The target is the ATP-dependent Clp protease adapter protein ClpS from Paracoccaceae.

Target sequence: MTAHWTMAADTPEDEGDFGVALDSRPKTKRPPLYKVLILNDDYTPMEFVIMVLERFFGLTHQESFELMLTVHKKGLAVVGVYSREIAETKVAQVLDMAQRHEHPLQCTMEKE

Starting antibody Fv: VH: QVQLVQSGAEVKKPGSSVKVSCKASGYTFTRYAIHWVRQAPGQGLEWMGIIYAFGGNAYYNQRFKGRVTITADESTSTAYMELSSLRSEDTAVYYCARLGSGYIPLAYWGQGTLVTVSS VL: DIVMTQTPLSLSVTPGQPASISCRSSQSLLLSDDDTFLHWYLQKPGQSPQLLIYKASNRLSGVPDRFSGSGSGTDFTLKISRVEAEDVGVYYCMQGFNEPFTFGQGTKLEIK

This is the structural model for those sequences.
């Protein structure tokens, strides 16, 4: 039902300088991951939100419909978790698409 | 000012196909999807599917999957619904429709296109 | 698919009298406390459907205030406080909660 946002196929494996060997040490911290969030508003058509989720976050149509309802119900939803650079790219893509289609849809990111 | 103007009535033979057009005006075409709904004579309304004008993604009621194709042409602000392998029970008025802003449902409707399927 | 059931299927009303139309869904249409994805349409003779009420109780701008909607979950009612001649036609409820979107069978309102 809810999309598996932490398992997006686009998550890079080459993120960060703090990647270390996994030999004898405890798992070291990887570079921080960032949640990408879509925010509800009263003007963006629900179908535009669905399209954004499908196109930029790789969700199926049904997953996107359900996540759109979650955004409406809760005021926002996490739509994916990525490295900083990828999350920044996703946010920019969503905001650019919304602007081109003259919708006030907001998208942001925060550290996980 | 939002207007959806559909193509004229059609008479078709069983086994053929029909393509109905829906020209949008009064808004930026790519901002909203176009839905298709049909109504057989003396019957209720049946949702057929939807297309996003930008990108051309279409989604269908499974009842029609395999026979219906919904497309859009941004350059002419026109959506199309094509129904193939026509049967007499496909005789209906076919409507295009668009949502209102936000979560307002189908608020703008075309005038309807009567498609008659007869031998 | 969500099945929408309207009662009555036909209604004959003296001008100036109230009318009430019921709609029942096969599953809950409630998204949140105030958000129920049930909508009402009127199709006047020879015309396209027109939206009257959205999300159970919100009257579309320009719709006369004699029309009101109520209900929650699975049971919904459209009321007309004083029926006028221009109110003749077929009334449909519709759910916008799950695809495929579905309509009730319609309630034909006539003046007697």
């Amino acid at each position: 039902m809810t999309a598996h946002w932490t398992m997006a196929a686009d998550t890079p494996e080459d993120e960060g300088d703090f990647g270390v060997a996994l030999d004898s040490r405890p798992k070291t911290k990887r570079p921080p991951l960032y949640k990408v969030l879509i925010l509800n508003d009263d003007y963006t058509p629900m179908e535009f939100v669905i399209m954004v989720l499908e196109r930029f976050f790789g969700l199926t149509h049904q997953e996107s419909f359900e996540l759109m309802l979650t955004v409406h119900k809760k005021g926002l939803a996490v739509v994916g978790v990525y490295s900083r650079e990828i999350a920044e790219t996703k946010v920019a893509q969503v905001l650019d698409m919304a602007q081109r289609h003259e919708h006030p849809l907001q998208c942001t990111m925060e550290k996980e | 000012q939002v207007q959806l103007v559909q193509s004229g009535a059609e008479v078709k033979k069983p086994g053929s196909s029909v393509k109905v057009s829906c020209k949008a005006s009064g808004y930026t075409f790519t901002r909203y999807a176009i839905h298709w709904v049909r109504q057989a004579p003396g019957q209720g309304l049946e949702w057929m599917g939807i297309i996003y004008a930008f990108g051309g993604n279409a989604y269908y009621n499974q009842r029609f999957k395999g026979r219906v194709t919904i497309t859009a042409d941004e350059s002419t602000s026109t959506a199309y619904m094509e129904l193939s392998s026509l049967r007499s029970e496909d005789t209906a008025v076919y409507y295009c429709a668009r949502l209102g802003s936000g979560y307002i449902p189908l608020a703008y409707w075309g005038q309807g296109t009567l498609v008659t399927v007869s031998s | 698919d969500i099945v929408m059931t309207q009662t009555p299927l036909s209604l004959s009303v003296t001008p100036g009298q109230p009318a009430s139309i019921s709609c029942r869904s096969s599953q809950s249409l409630l998204l949140s406390d105030d958000d129920t994805f049930l909508h009402w349409y009127l199709q006047k003779p020879g015309q396209s459907p027109q939206l009257l009420i959205y999300k159970a109780s919100n009257r579309l701008s320009g719709v006369p205030d004699r029309f009101s909607g109520s209900g929650s979950g699975t049971d919904f009612t459209l009321k007309i406080s004083r029926v006028e001649a221009e109110d003749v036609g077929v009334y449909y409820c519709m759910q916008g909660f799950n695809e495929p979107f579905t309509f009730g069978q319609g309630t034909k309102l006539e003046i007697k």

All structures and outcomes described here are computed predictions, and none has been checked by experiment.

The first step, VH F54P in CDR-H2, sharply reduces predicted binding. The phenylalanine lies against target R55, M97 and H101 (each chain is numbered sequentially), whereas the proline variant cannot be placed on the target with confidence. Proline probably lacks the reach to cover these helical residues, and it may also distort the loop.

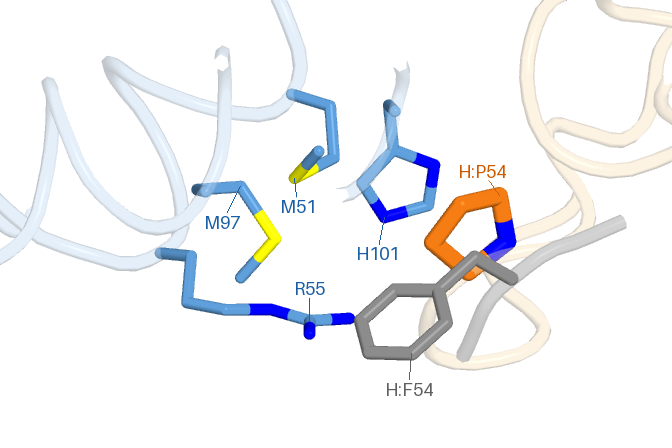
VH F54P overlaid on the incumbent's pose, with the old side chain in gray, the new one in orange and target M51, R55, M97 and H101 in blue. Each close-up shows one of several predicted models, with close polar atoms joined by dashes; some don't hold up in repeat predictions, and the text doesn't count them.

With VL L31M in CDR-L1, predicted affinity falls steeply. The leucine nestles against target L69, H72 and K73, and no reliable complex emerges with methionine. Since both residues are hydrophobic, the branched shape of leucine may be what suits this helix surface.

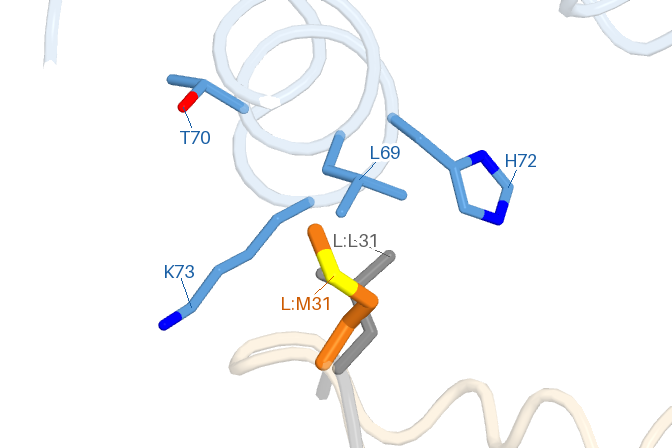
VL L31M overlaid on the incumbent's pose, beside target L69, T70, H72 and K73.

The change VH R31Y in CDR-H1 has a strongly negative predicted effect. The arginine hydrogen-bonds to the backbone of target H101 and E102 and rests against H101 and H103, while its own backbone bonds to H103. The tyrosine variant has no dependable binding mode, perhaps because a phenol cannot reproduce the hydrogen bonding of a guanidinium group.

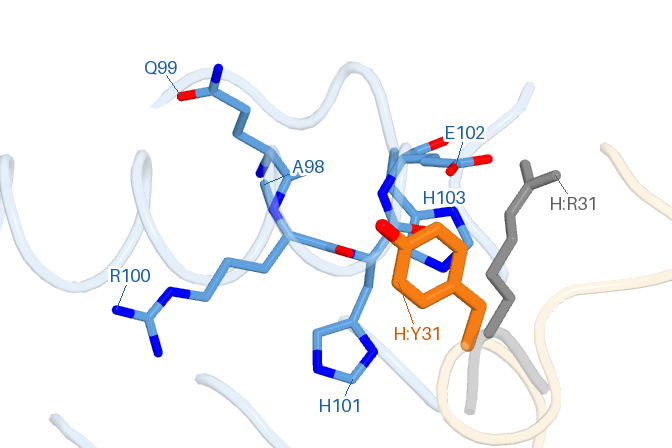
VH R31Y overlaid on the incumbent's pose, beside target residues A98 to H103.

When VH L99K is introduced in CDR-H3, the modelled interface deteriorates severely. The leucine contacts target E47, so lysine might seem a natural partner, yet the variant's placement is uncertain. Target E47 is already surrounded by VH A33, H35, I50 and Y52, and a long, charged side chain may be hard to bury there.

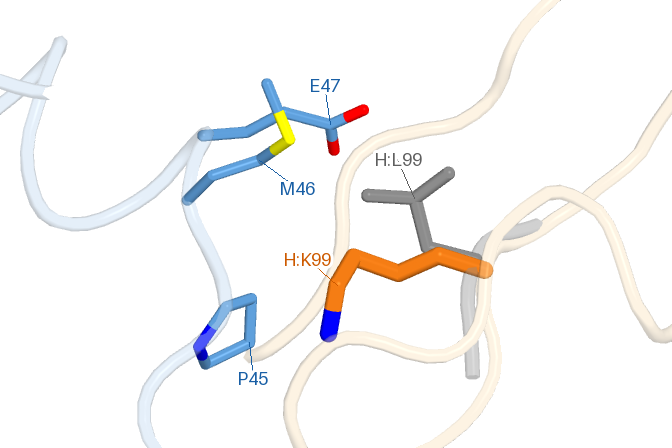
VH L99K overlaid on the incumbent's pose, near target P45, M46 and E47.

The next step is VH R31L, and predicted binding is greatly reduced. No credible complex remains to show the new contacts. Leucine cannot supply the side-chain hydrogen bonds that arginine makes to target H101 and E102, which suggests that nonpolar contact alone is insufficient here.

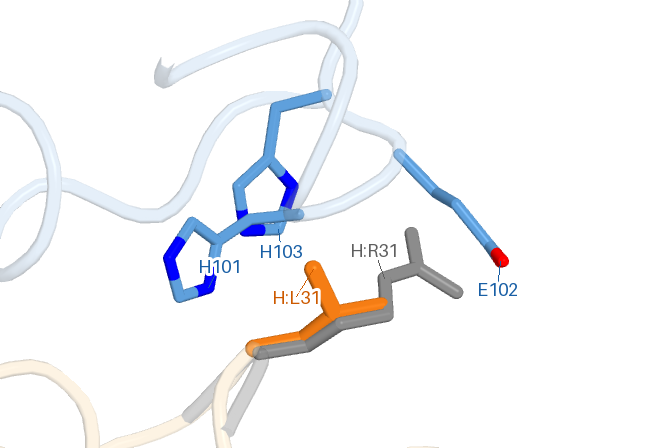
VH R31L overlaid on the incumbent's pose, beside target H101, E102 and H103.

Combining VH R31N with VH A33R, both in CDR-H1, makes predicted affinity fall far below that of the incumbent. The variant has no well-defined position on the target. Asparagine may be too short to reach the backbone of target H101 and E102, and arginine may crowd the space where alanine meets target E47, but the two effects cannot be separated.

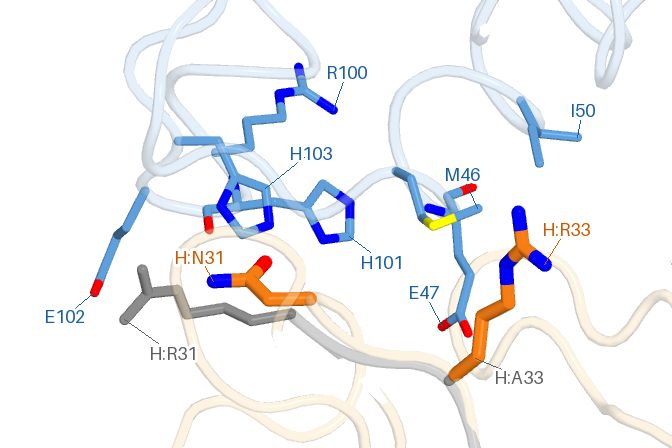
VH R31N and VH A33R overlaid on the incumbent's pose, with target residues including E47, H101, E102 and H103.

With VL N98Q in CDR-L3, predicted affinity rises, and the variant becomes the incumbent. Asparagine and glutamine both only graze target F65. The change keeps the amide and adds a methylene group, but the contacts do not explain the gain.

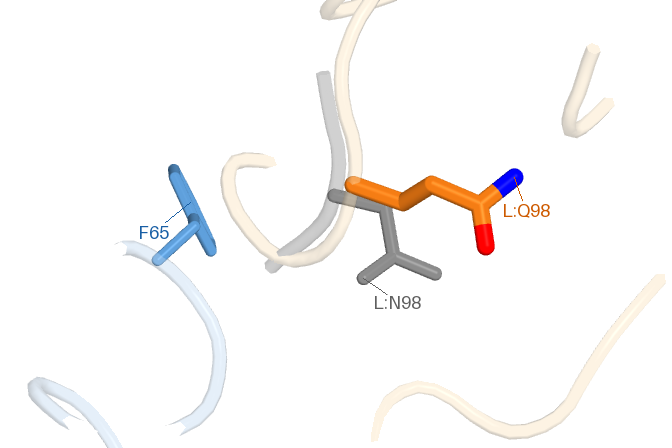
VL N98Q beside target F65.

For VH F54I together with VL S32D in CDR-L1, the predicted effect is strongly negative. In the incumbent, the phenylalanine meets target M51 and H101 and the serine brushes target K73; the variant yields no trustworthy arrangement. Losing the aromatic ring could be responsible, as could adding a charge beside the acidic VL D33, D34 and D35.

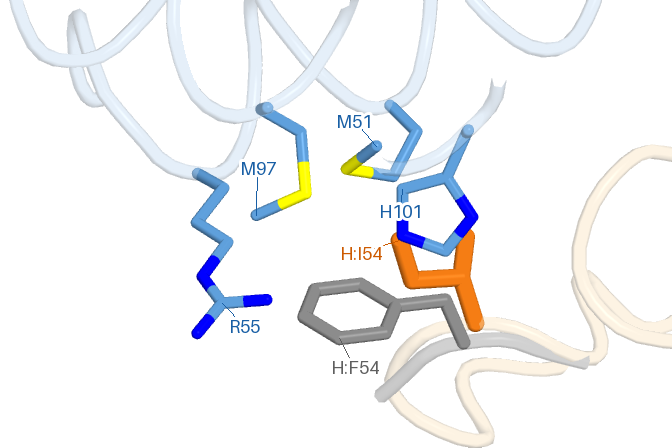
VH F54I with target M51, R55, M97 and H101.

The modelled interface improves with VL F97L in CDR-L3, and this change is carried forward alongside VL N98Q. Leucine rests on target L69, just as phenylalanine does. A smaller aliphatic group may fit that hydrophobic neighbour more comfortably, although the unchanged contact leaves the reason open.

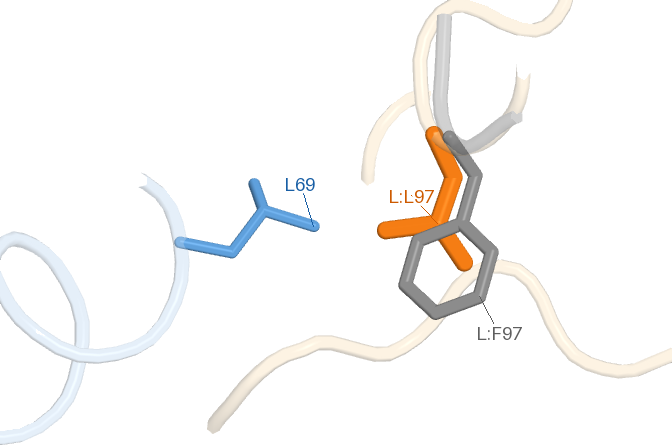
VL F97L beside target L69.

Pairing VH L99V with VL S32D reduces predicted binding drastically. The incumbent's leucine touches target M46 and E47, and its serine lies at the edge of contact with target K73, while the variant cannot be positioned reliably. Valine may be too short, but VL S32D is common to this step and the VH F54I pair, so either change could carry the penalty.

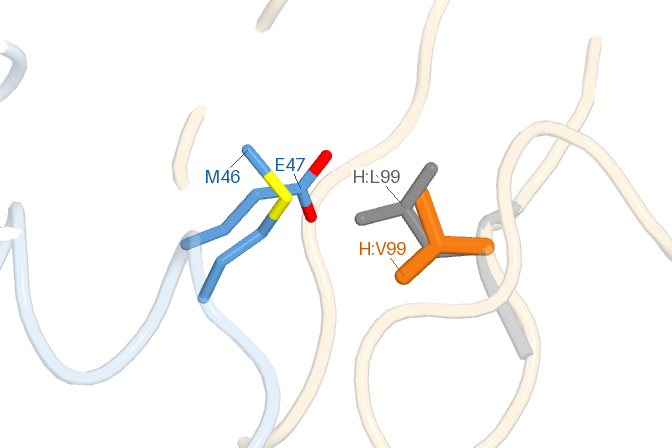
VH L99V overlaid on the incumbent's pose, near target M46 and E47.

The adjacent CDR-H2 changes VH F54V and VH G55E have a negative predicted effect. Valine contacts target H101, where the incumbent's phenylalanine lies on target M51 and R55. Glutamate takes up those contacts and forms a salt bridge with R55, which glycine scarcely reaches. Elsewhere, VH H35 loses its packing against target E47. The new charge pair apparently does not make up for the missing ring and the accompanying shift.

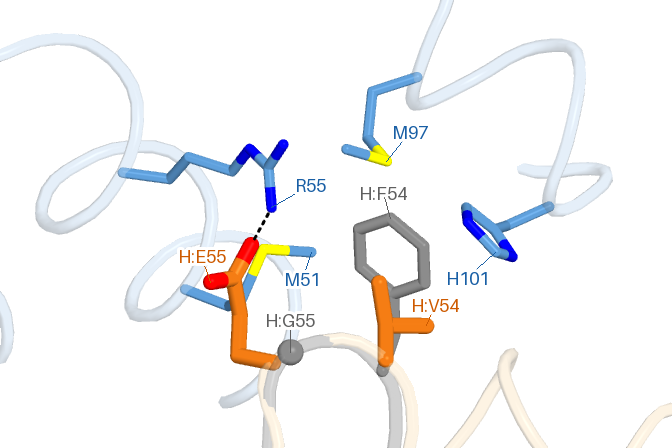
VH F54V and VH G55E with target M51, R55, M97 and H101.

After VH Y52S, also in CDR-H2, the modelled interface deteriorates badly. The tyrosine spans target E47, M51 and H61, and with serine no convincing complex is obtained. So small a side chain would probably leave a gap in the middle of the interface.

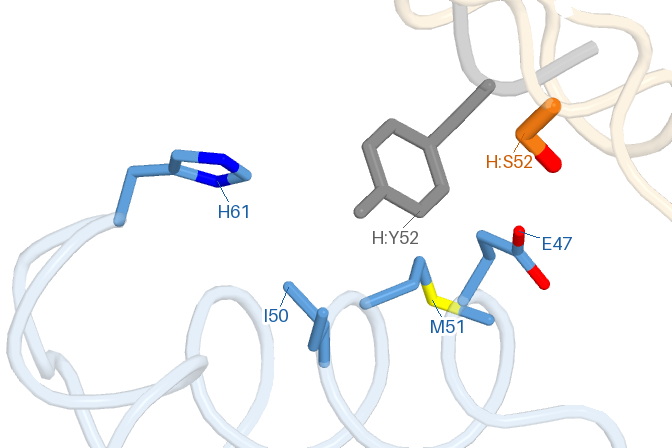
VH Y52S with target E47, I50, M51 and H61.

Predicted affinity falls sharply with VH Y59I in the same loop. Tyrosine hydrogen-bonds to target E54 and lies against both E54 and H61, whereas isoleucine keeps only the H61 contact. The backbone hydrogen bond from VH A33 to target E47 also disappears. The length and hydroxyl group of tyrosine appear to matter for reaching the target carboxylate.

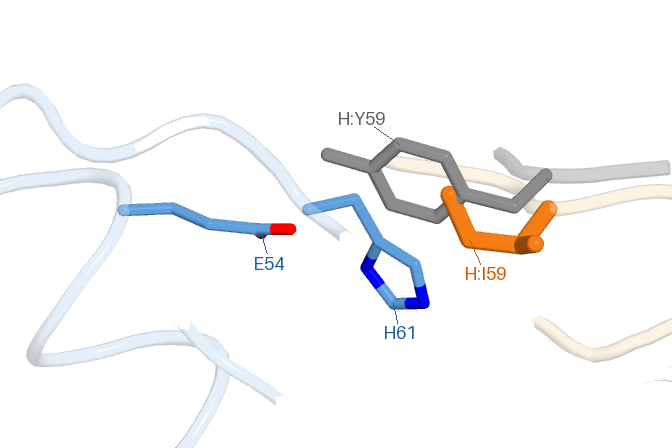
VH Y59I beside target E54 and H61.

When VH G55E is combined with VH G100K in CDR-H3, predicted binding is greatly improved, and both changes enter the incumbent. In place of glycine's marginal contact, glutamate leans on target M51 and forms a salt bridge with target R55, this time with VH F54 retained. The backbone bond from VH A33 to target E47 is lost, so it seems dispensable. Neither glycine nor lysine at VH position 100 touches the target consistently. The salt bridge is a plausible source of the gain, but neither change is tested alone, and lysine could act through the shape of its loop.

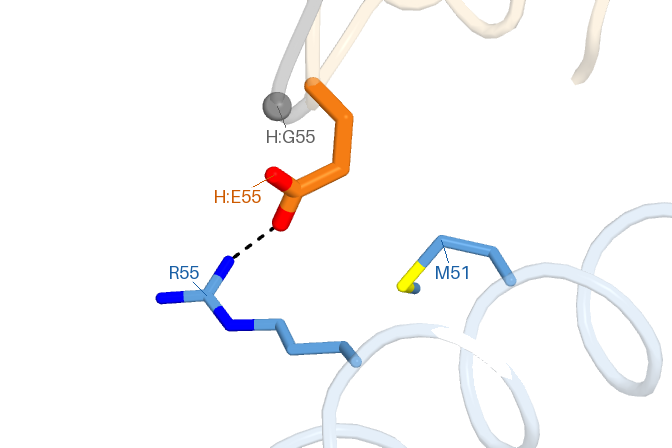
VH G55E beside target M51 and R55.

The change VL G96T in CDR-L3 leaves predicted binding essentially unchanged, and the incumbent stands. Both residues make only glancing contact with target M46 and F65. Elsewhere, VH A33 regains its backbone bond to target E47, VH Y52 exchanges target F48 for target I50, and VL L97 loses target L69. These gains and losses may roughly cancel.

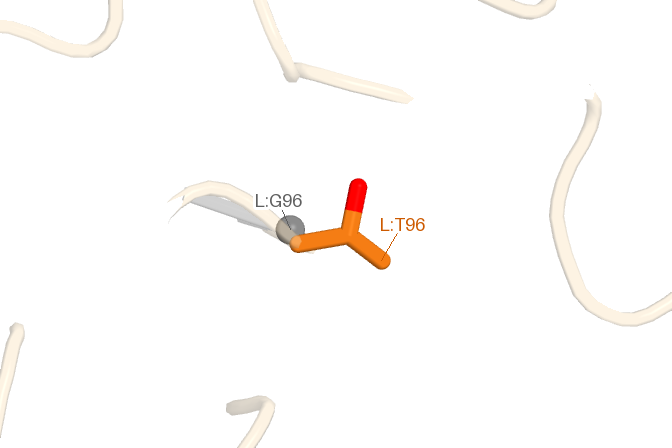
VL G96T, with no target residue close enough to be drawn.

With VH E55Y and the CDR-L1 change VL F37N, predicted affinity falls by a wide margin. Tyrosine contacts target M51 and R55 but replaces the salt bridge with a hydrogen bond. Asparagine makes no lasting contact where phenylalanine covers target L69 and H72. In addition, VH Y52 leaves target F48 and M51 for H61, and VL L97 loses target L69, although VH A33 recovers its backbone bond to target E47. The lost charge pair and the lost aromatic packing may both contribute, and neither change is kept.

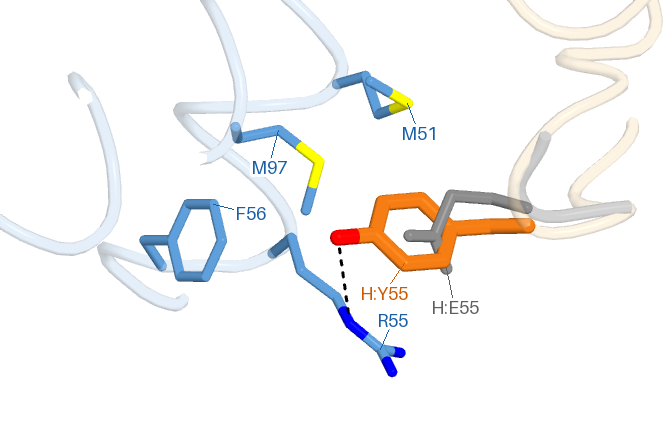
VH E55Y with target M51, R55, F56 and M97.

The best design overall carries VH G55E, VH G100K, VL F97L and VL N98Q. Its interface is modelled with confidence, and its predicted binding is greatly improved over that of the starting Fv.

Final sequence: VH: QVQLVQSGAEVKKPGSSVKVSCKASGYTFTRYAIHWVRQAPGQGLEWMGIIYAFEGNAYYNQRFKGRVTITADESTSTAYMELSSLRSEDTAVYYCARLKSGYIPLAYWGQGTLVTVSS VL: DIVMTQTPLSLSVTPGQPASISCRSSQSLLLSDDDTFLHWYLQKPGQSPQLLIYKASNRLSGVPDRFSGSGSGTDFTLKISRVEAEDVGVYYCMQGLQEPFTFGQGTKLEIK

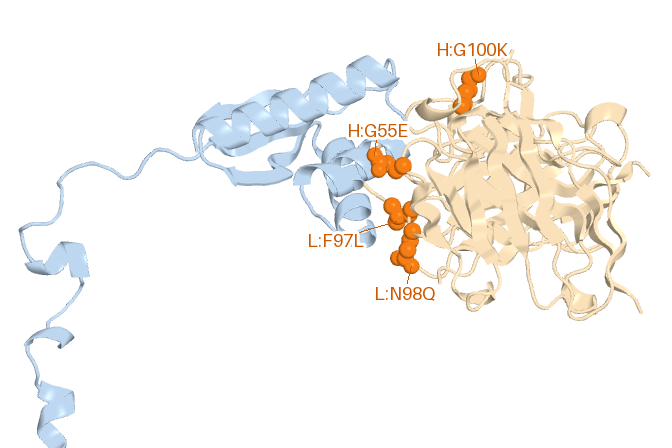
The whole final complex, with the target in pale blue, the binder in pale orange and the side chains that differ from the start as orange spheres.

Taken together, the predictions favor a binder that covers the helices of ClpS with aromatic and branched hydrophobic side chains and meets the exposed polar groups with specific partners. On the heavy chain, they favor arginine at VH 31 for the backbone of target H101 and E102, tyrosine at VH 52 over target E47 and M51, phenylalanine at VH 54 against target M51, R55, M97 and H101, and tyrosine at VH 59 for target E54. Leucine is preferred at VH 99, beside target M46 and E47. Glutamate at VH 55, facing target R55, is favored in the company of VH F54 and VH K100.

On the light chain, the predictions favor leucine at VL 31 and VL 97 around target L69, probably phenylalanine at VL 37, and glutamine at VL 98 for reasons that remain unclear. The modelled interface also includes hydrogen bonds from VH H35 to target E47, VL D35 and VL K55 to target H72, and VL E99 to target H61, along with the backbone bonds of VH G102 and the packing of VH Y103, although no step tests these positions.

The changes to avoid are those that shrink the heavy-chain aromatics at the interface, replace VH R31 or put lysine at VH 99; even methionine at VL 31 is poorly tolerated. A nearby opposite charge is no guarantee of benefit, as VH L99K and the pairs containing VH A33R or VL S32D suggest. The predicted gains come from designs that keep the central contacts and adjust the residues around them.